Interviewer: The target is the bacterial co-chaperonin GroES: MKIRPLDDRVVVEPSEPEEKTAGGIVLPDTAREKPLHGKVIAAGPGKLLEKSGERGKMSVKVGDTVIYGKYSGTEVELEGEKYVILRESDILAIQE

The starting nanobody is: EVQLVESGGGLVQPGGSLRLSCAASGFTVNYSSVSWVRQAPGKGLEWIGKIYGFGVTEYNPSLKSLVTISRDNSKNTLYLQMNSLRAEDTATYYCAKLRRGGRGDAYNIGALAYWGQGTTVTVSS

Designer: Every structure and every effect on binding here is a computed prediction, not a measurement.

Interviewer: Tell me if G53A in the binder's CDR2, numbering sequentially along the chain, compromises binding.

Designer: It doesn't; it is predicted to strengthen it. Gly53 only grazes the target's Glu13, Ile41 and Tyr83, whereas alanine rests against Tyr83, so its methyl group probably fills a small gap. Nearby, the binder's Tyr52 takes over from Val56 against target Ile41, and binder Phe54 leaves Tyr83. This becomes the current lead.

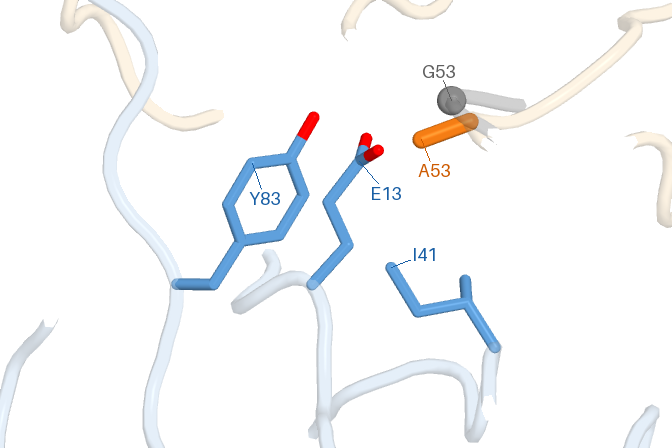
G53A is shown with the old residue in gray, the new in orange, and target Glu13, Ile41 and Tyr83 in blue. These views use one predicted model apiece and draw its polar contacts as dashes; a bond that most other predictions lack is treated as absent in the text.

Interviewer: Does S32D, in CDR1, do anything to binding at all?

Designer: Yes, it greatly weakens predicted binding. Ser32 lies against target Glu81 and hydrogen-bonds to it. The aspartate variant cannot be placed reliably, so extra bulk and repulsion between the acids are only possible explanations.

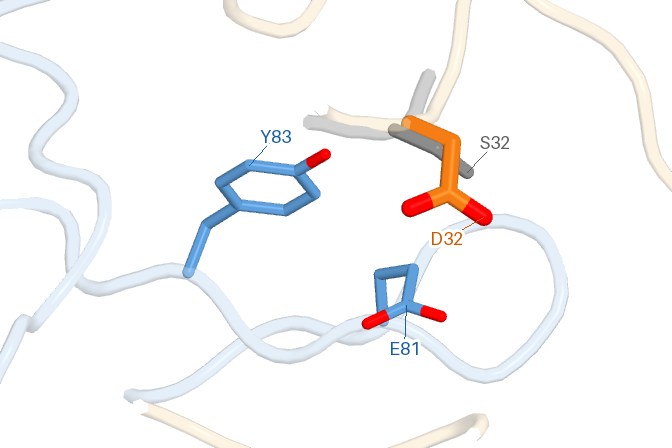
S32D is shown beside target Glu81 and Tyr83.

Interviewer: Would Y52Q, in CDR2, make it bind any differently from the current lead?

Designer: Yes, far more weakly, by prediction. Tyr52 spreads across target Glu13, Lys39 and Ile41. Glutamine probably cannot replace that broad aromatic face, though there is no dependable model of this complex to inspect.

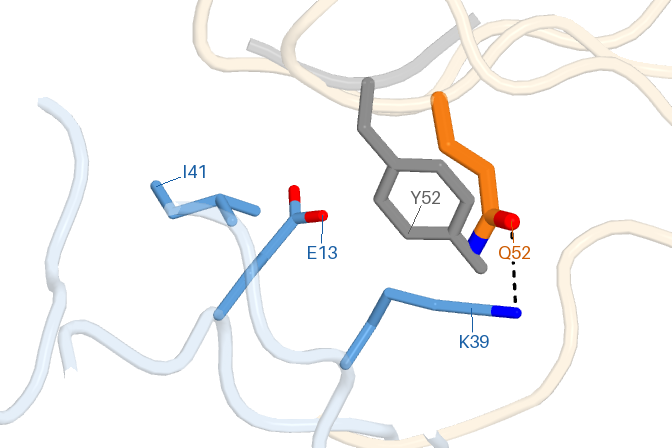
Y52Q is shown with target Glu13, Lys39 and Ile41.

Interviewer: Tell me if G104S, in CDR3, compromises binding.

Designer: No, computed binding improves, and Ser104 joins the current lead. Glycine skims target Ser15 and Glu16, and serine merely extends that light touch to Pro14. The contacts don't explain the gain.

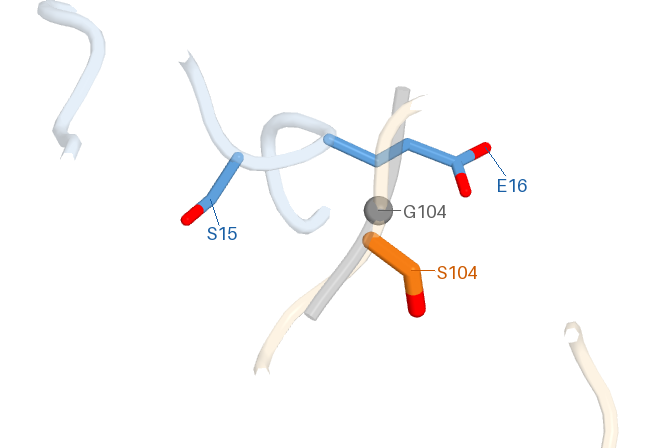
G104S is shown near target Ser15 and Glu16.

Interviewer: Does Y31R, in CDR1, affect binding at all?

Designer: Yes, it is predicted to weaken it. Tyr31 lies against target Met1 and Glu79, hydrogen-bonds to Met1's backbone, and bonds through its own backbone to target Tyr83. Arginine keeps all this, reaches target Leu78 and forms a salt bridge with Glu79, while binder Ser32 loses its packing against target Glu81. An added charge pair may not repay the loss of a rigid ring.

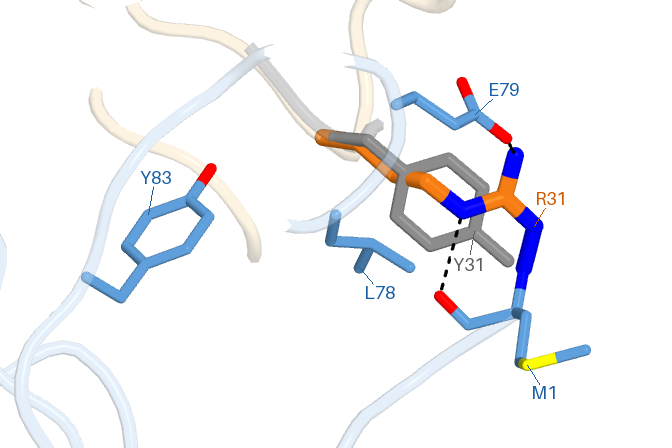
Y31R is shown with target Met1, Leu78, Glu79 and Tyr83.

Interviewer: Would Y31F bind any differently from the current lead?

Designer: Essentially no differently, as modelled. Phenylalanine keeps the ring's packing and reaches target Leu78, but loses the bond to target Met1's backbone, and binder Thr28 loses its bond to target Glu79. The hydroxyl seems dispensable, but Tyr31 stays.

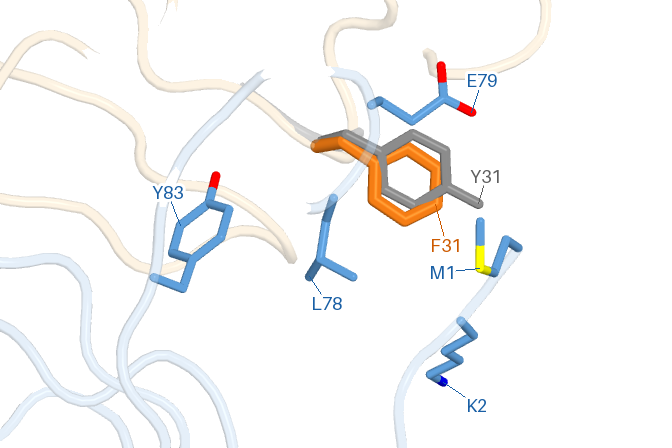
Y31F is shown with target Met1, Lys2, Leu78, Glu79 and Tyr83.

Interviewer: Tell me if S32G compromises binding.

Designer: No, predicted binding is intact. Glycine gives up the hydrogen bond to target Glu81, but among other shifts the binder's Arg100 forms a salt bridge with that glutamate, which may compensate. The current lead keeps serine.

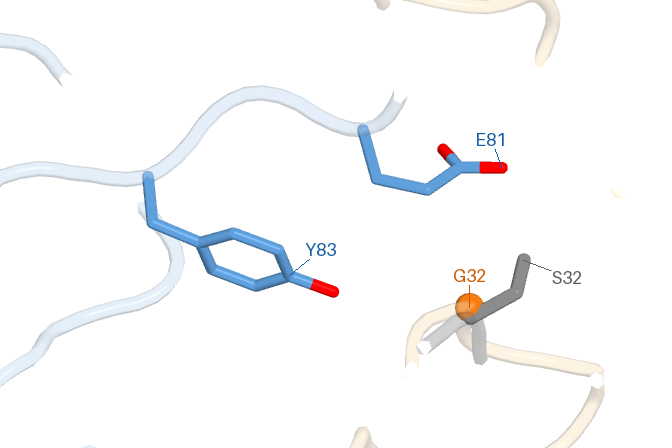
S32G is shown beside target Glu81 and Tyr83.

Interviewer: Does R100I, in CDR3, do anything to binding?

Designer: Yes, it strengthens it in the prediction. Arg100 hydrogen-bonds to the backbone of target Glu79 and leans on Gly80. Isoleucine covers both Gly80 and Glu81, while binder Thr28 gains a backbone bond to Glu79 and binder Tyr31 meets target Leu78. A compact nonpolar side chain may fit this turn better, despite the surrounding acids. Ile100 is carried forward.

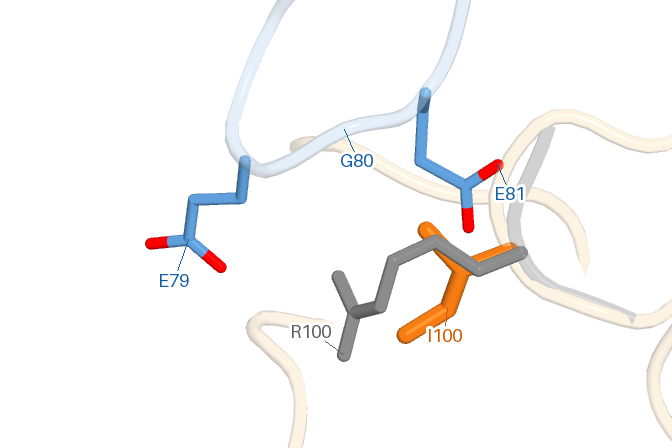
R100I is shown with target Glu79, Gly80 and Glu81.

Interviewer: Would R103E, further along CDR3, change how it binds?

Designer: Yes, it is expected to bind far more weakly. Arg103 lies along target Pro14 and Glu16 and forms a salt bridge with Glu75. Glutamate only brushes target Glu16 and Lys82, and binder Ile100 loses its packing too. The acidic patch probably repels the reversed charge and unsettles the loop.

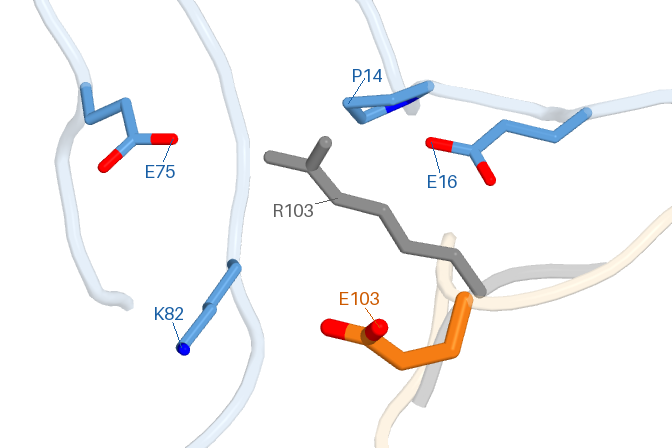
R103E is shown with target Pro14, Glu16, Glu75 and Lys82.

Interviewer: Tell me if S32Y compromises binding.

Designer: Yes, severely, according to the prediction. Serine fits closely against target Glu81, and a large ring probably lacks room there. No trustworthy bound arrangement emerges to confirm that.

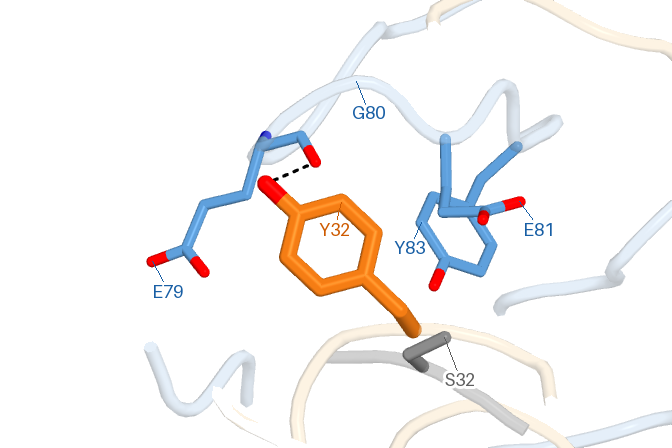
S32Y is shown with target Glu79, Gly80, Glu81 and Tyr83.

Interviewer: Does R99Y, in CDR3, do anything at all?

Designer: Not really; it is computed to be neutral and isn't kept. Arginine and tyrosine both scarcely reach target Glu81, suggesting this side chain contributes little.

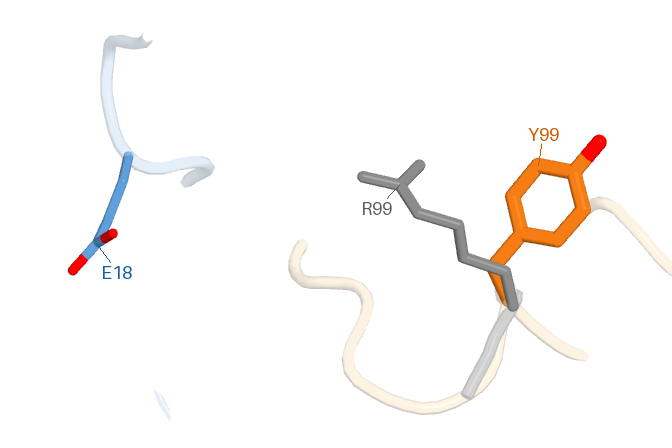
R99Y is shown with target Glu18.

Interviewer: Would S32N bind any differently from the current lead?

Designer: Yes, far more weakly in the model. Asparagine hydrogen-bonds to target Glu79 instead of Glu81, and neither it nor binder Ile100 sits against Glu81. Even a modest, uncharged enlargement seems too much.

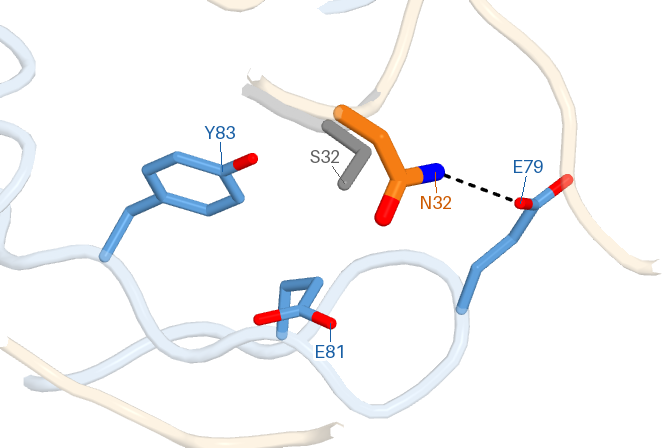
S32N is shown with target Glu79, Glu81 and Tyr83.

Interviewer: Tell me if Y31F compromises binding now that the binder carries Ile100.

Designer: No, predicted binding holds, as in the earlier round. Either ring covers target Met1, Leu78 and Glu79. Losing the hydroxyl's bond to Met1 and binder Thr28's backbone bond to Glu79 appears to cost little. Tyrosine remains.

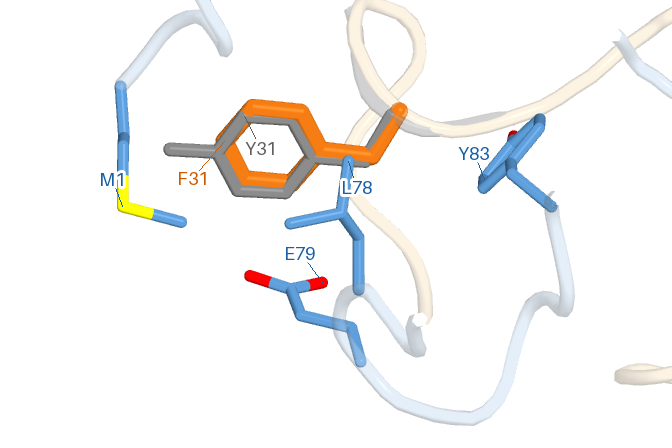
Y31F is shown with target Met1, Leu78, Glu79 and Tyr83.

Interviewer: Does S32R do anything to binding?

Designer: Yes, it sharply weakens computed binding. Arginine trades serine's hydrogen bond for salt bridges to target Glu13 and Glu81, but binder Phe54 comes off target Leu78, and binder Ile100 off Glu81. With aspartate, asparagine and tyrosine also disfavored and glycine tolerated, size is the likeliest common cause.

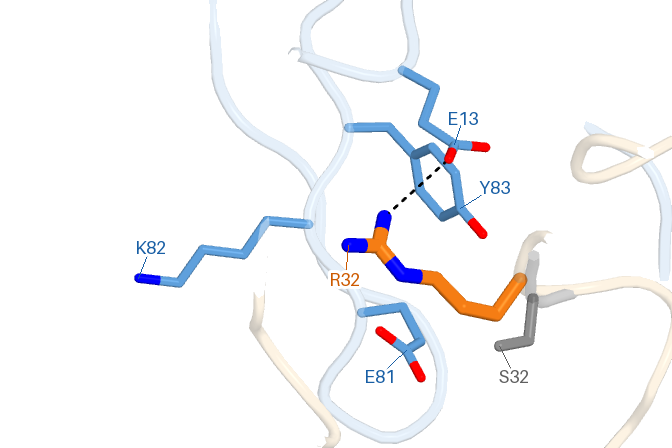
S32R is shown with target Glu13, Glu81, Lys82 and Tyr83.

Interviewer: Would D105M, in CDR3, make it bind any differently?

Designer: No, the prediction is essentially unchanged. Asp105 makes a backbone-to-backbone hydrogen bond with target Ser15, which methionine only skims. That bond seems to matter little, and aspartate stays.

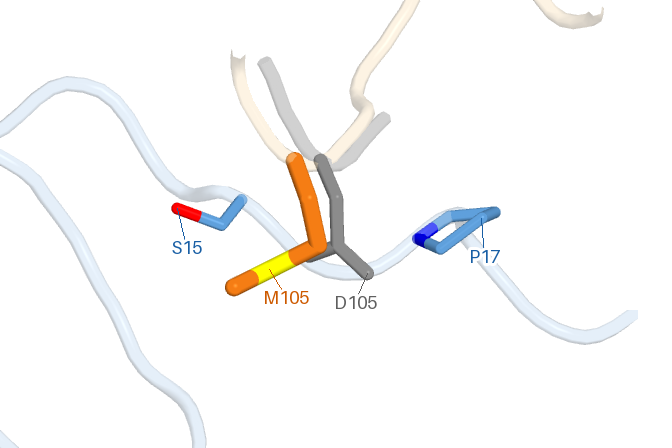
D105M is shown near target Ser15 and Pro17.

Interviewer: Tell me if R99E compromises binding.

Designer: No, modelled binding is intact, and the current lead stands. Like arginine, glutamate hardly meets target Glu81. The same reversal is costly at binder position 103, probably because that side chain engages the acidic surface directly.

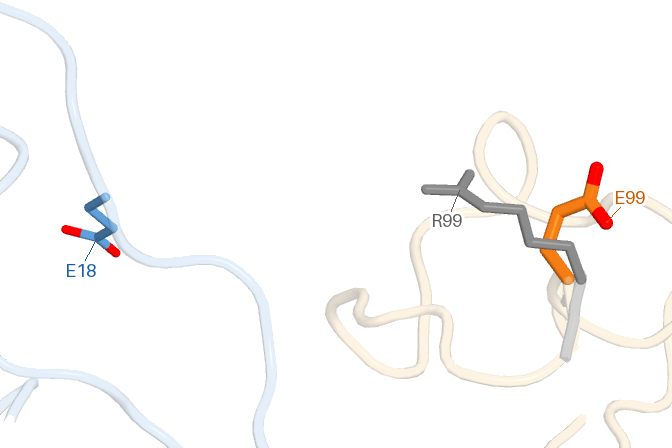
R99E is shown with target Glu18.

Interviewer: Which design comes out best overall?

Designer: The one with the replacements G53A, G104S and R100I, predicted to bind far better than the start: EVQLVESGGGLVQPGGSLRLSCAASGFTVNYSSVSWVRQAPGKGLEWIGKIYAFGVTEYNPSLKSLVTISRDNSKNTLYLQMNSLRAEDTATYYCAKLRIGGRSDAYNIGALAYWGQGTTVTVSS

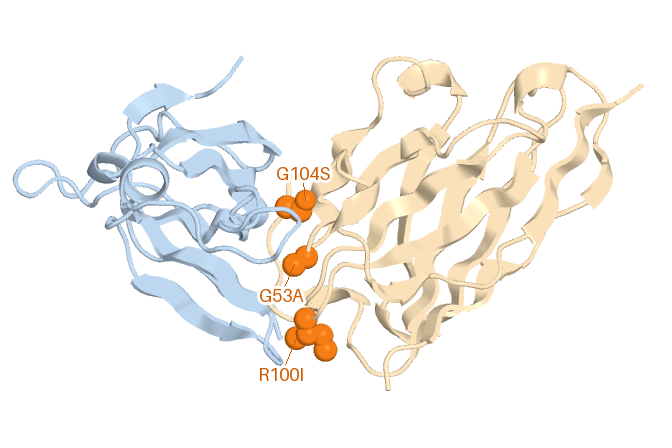
The final complex is shown with the target pale blue, the binder pale orange and the changed side chains as orange spheres.

Interviewer: What does this target want from a binder?

Designer: The predictions favor close packing backed by well-placed charges. On the binder, that means an aromatic ring at 31 against target Met1, Leu78 and Glu79, and tyrosine at 52 across target Glu13, Lys39 and Ile41. It also means alanine at 53 against target Tyr83, isoleucine at 100 over target Gly80 and Glu81, and arginine at 103 near target Glu75. Serine is preferred to glycine at 104, for unclear reasons.

The modelled interface also pairs binder Lys50, Glu58 and Lys97 with target Glu13, Lys39 and Glu81 respectively, though no round tests those salt bridges. Binder positions 99 and 105 tolerate the replacements tried.

The predictions argue against anything larger than serine at 32, against giving up the rings at 31 and 52, and against an acid at 103. Even on this glutamate-rich surface, they favor preserving the fit over adding a salt bridge that disturbs it.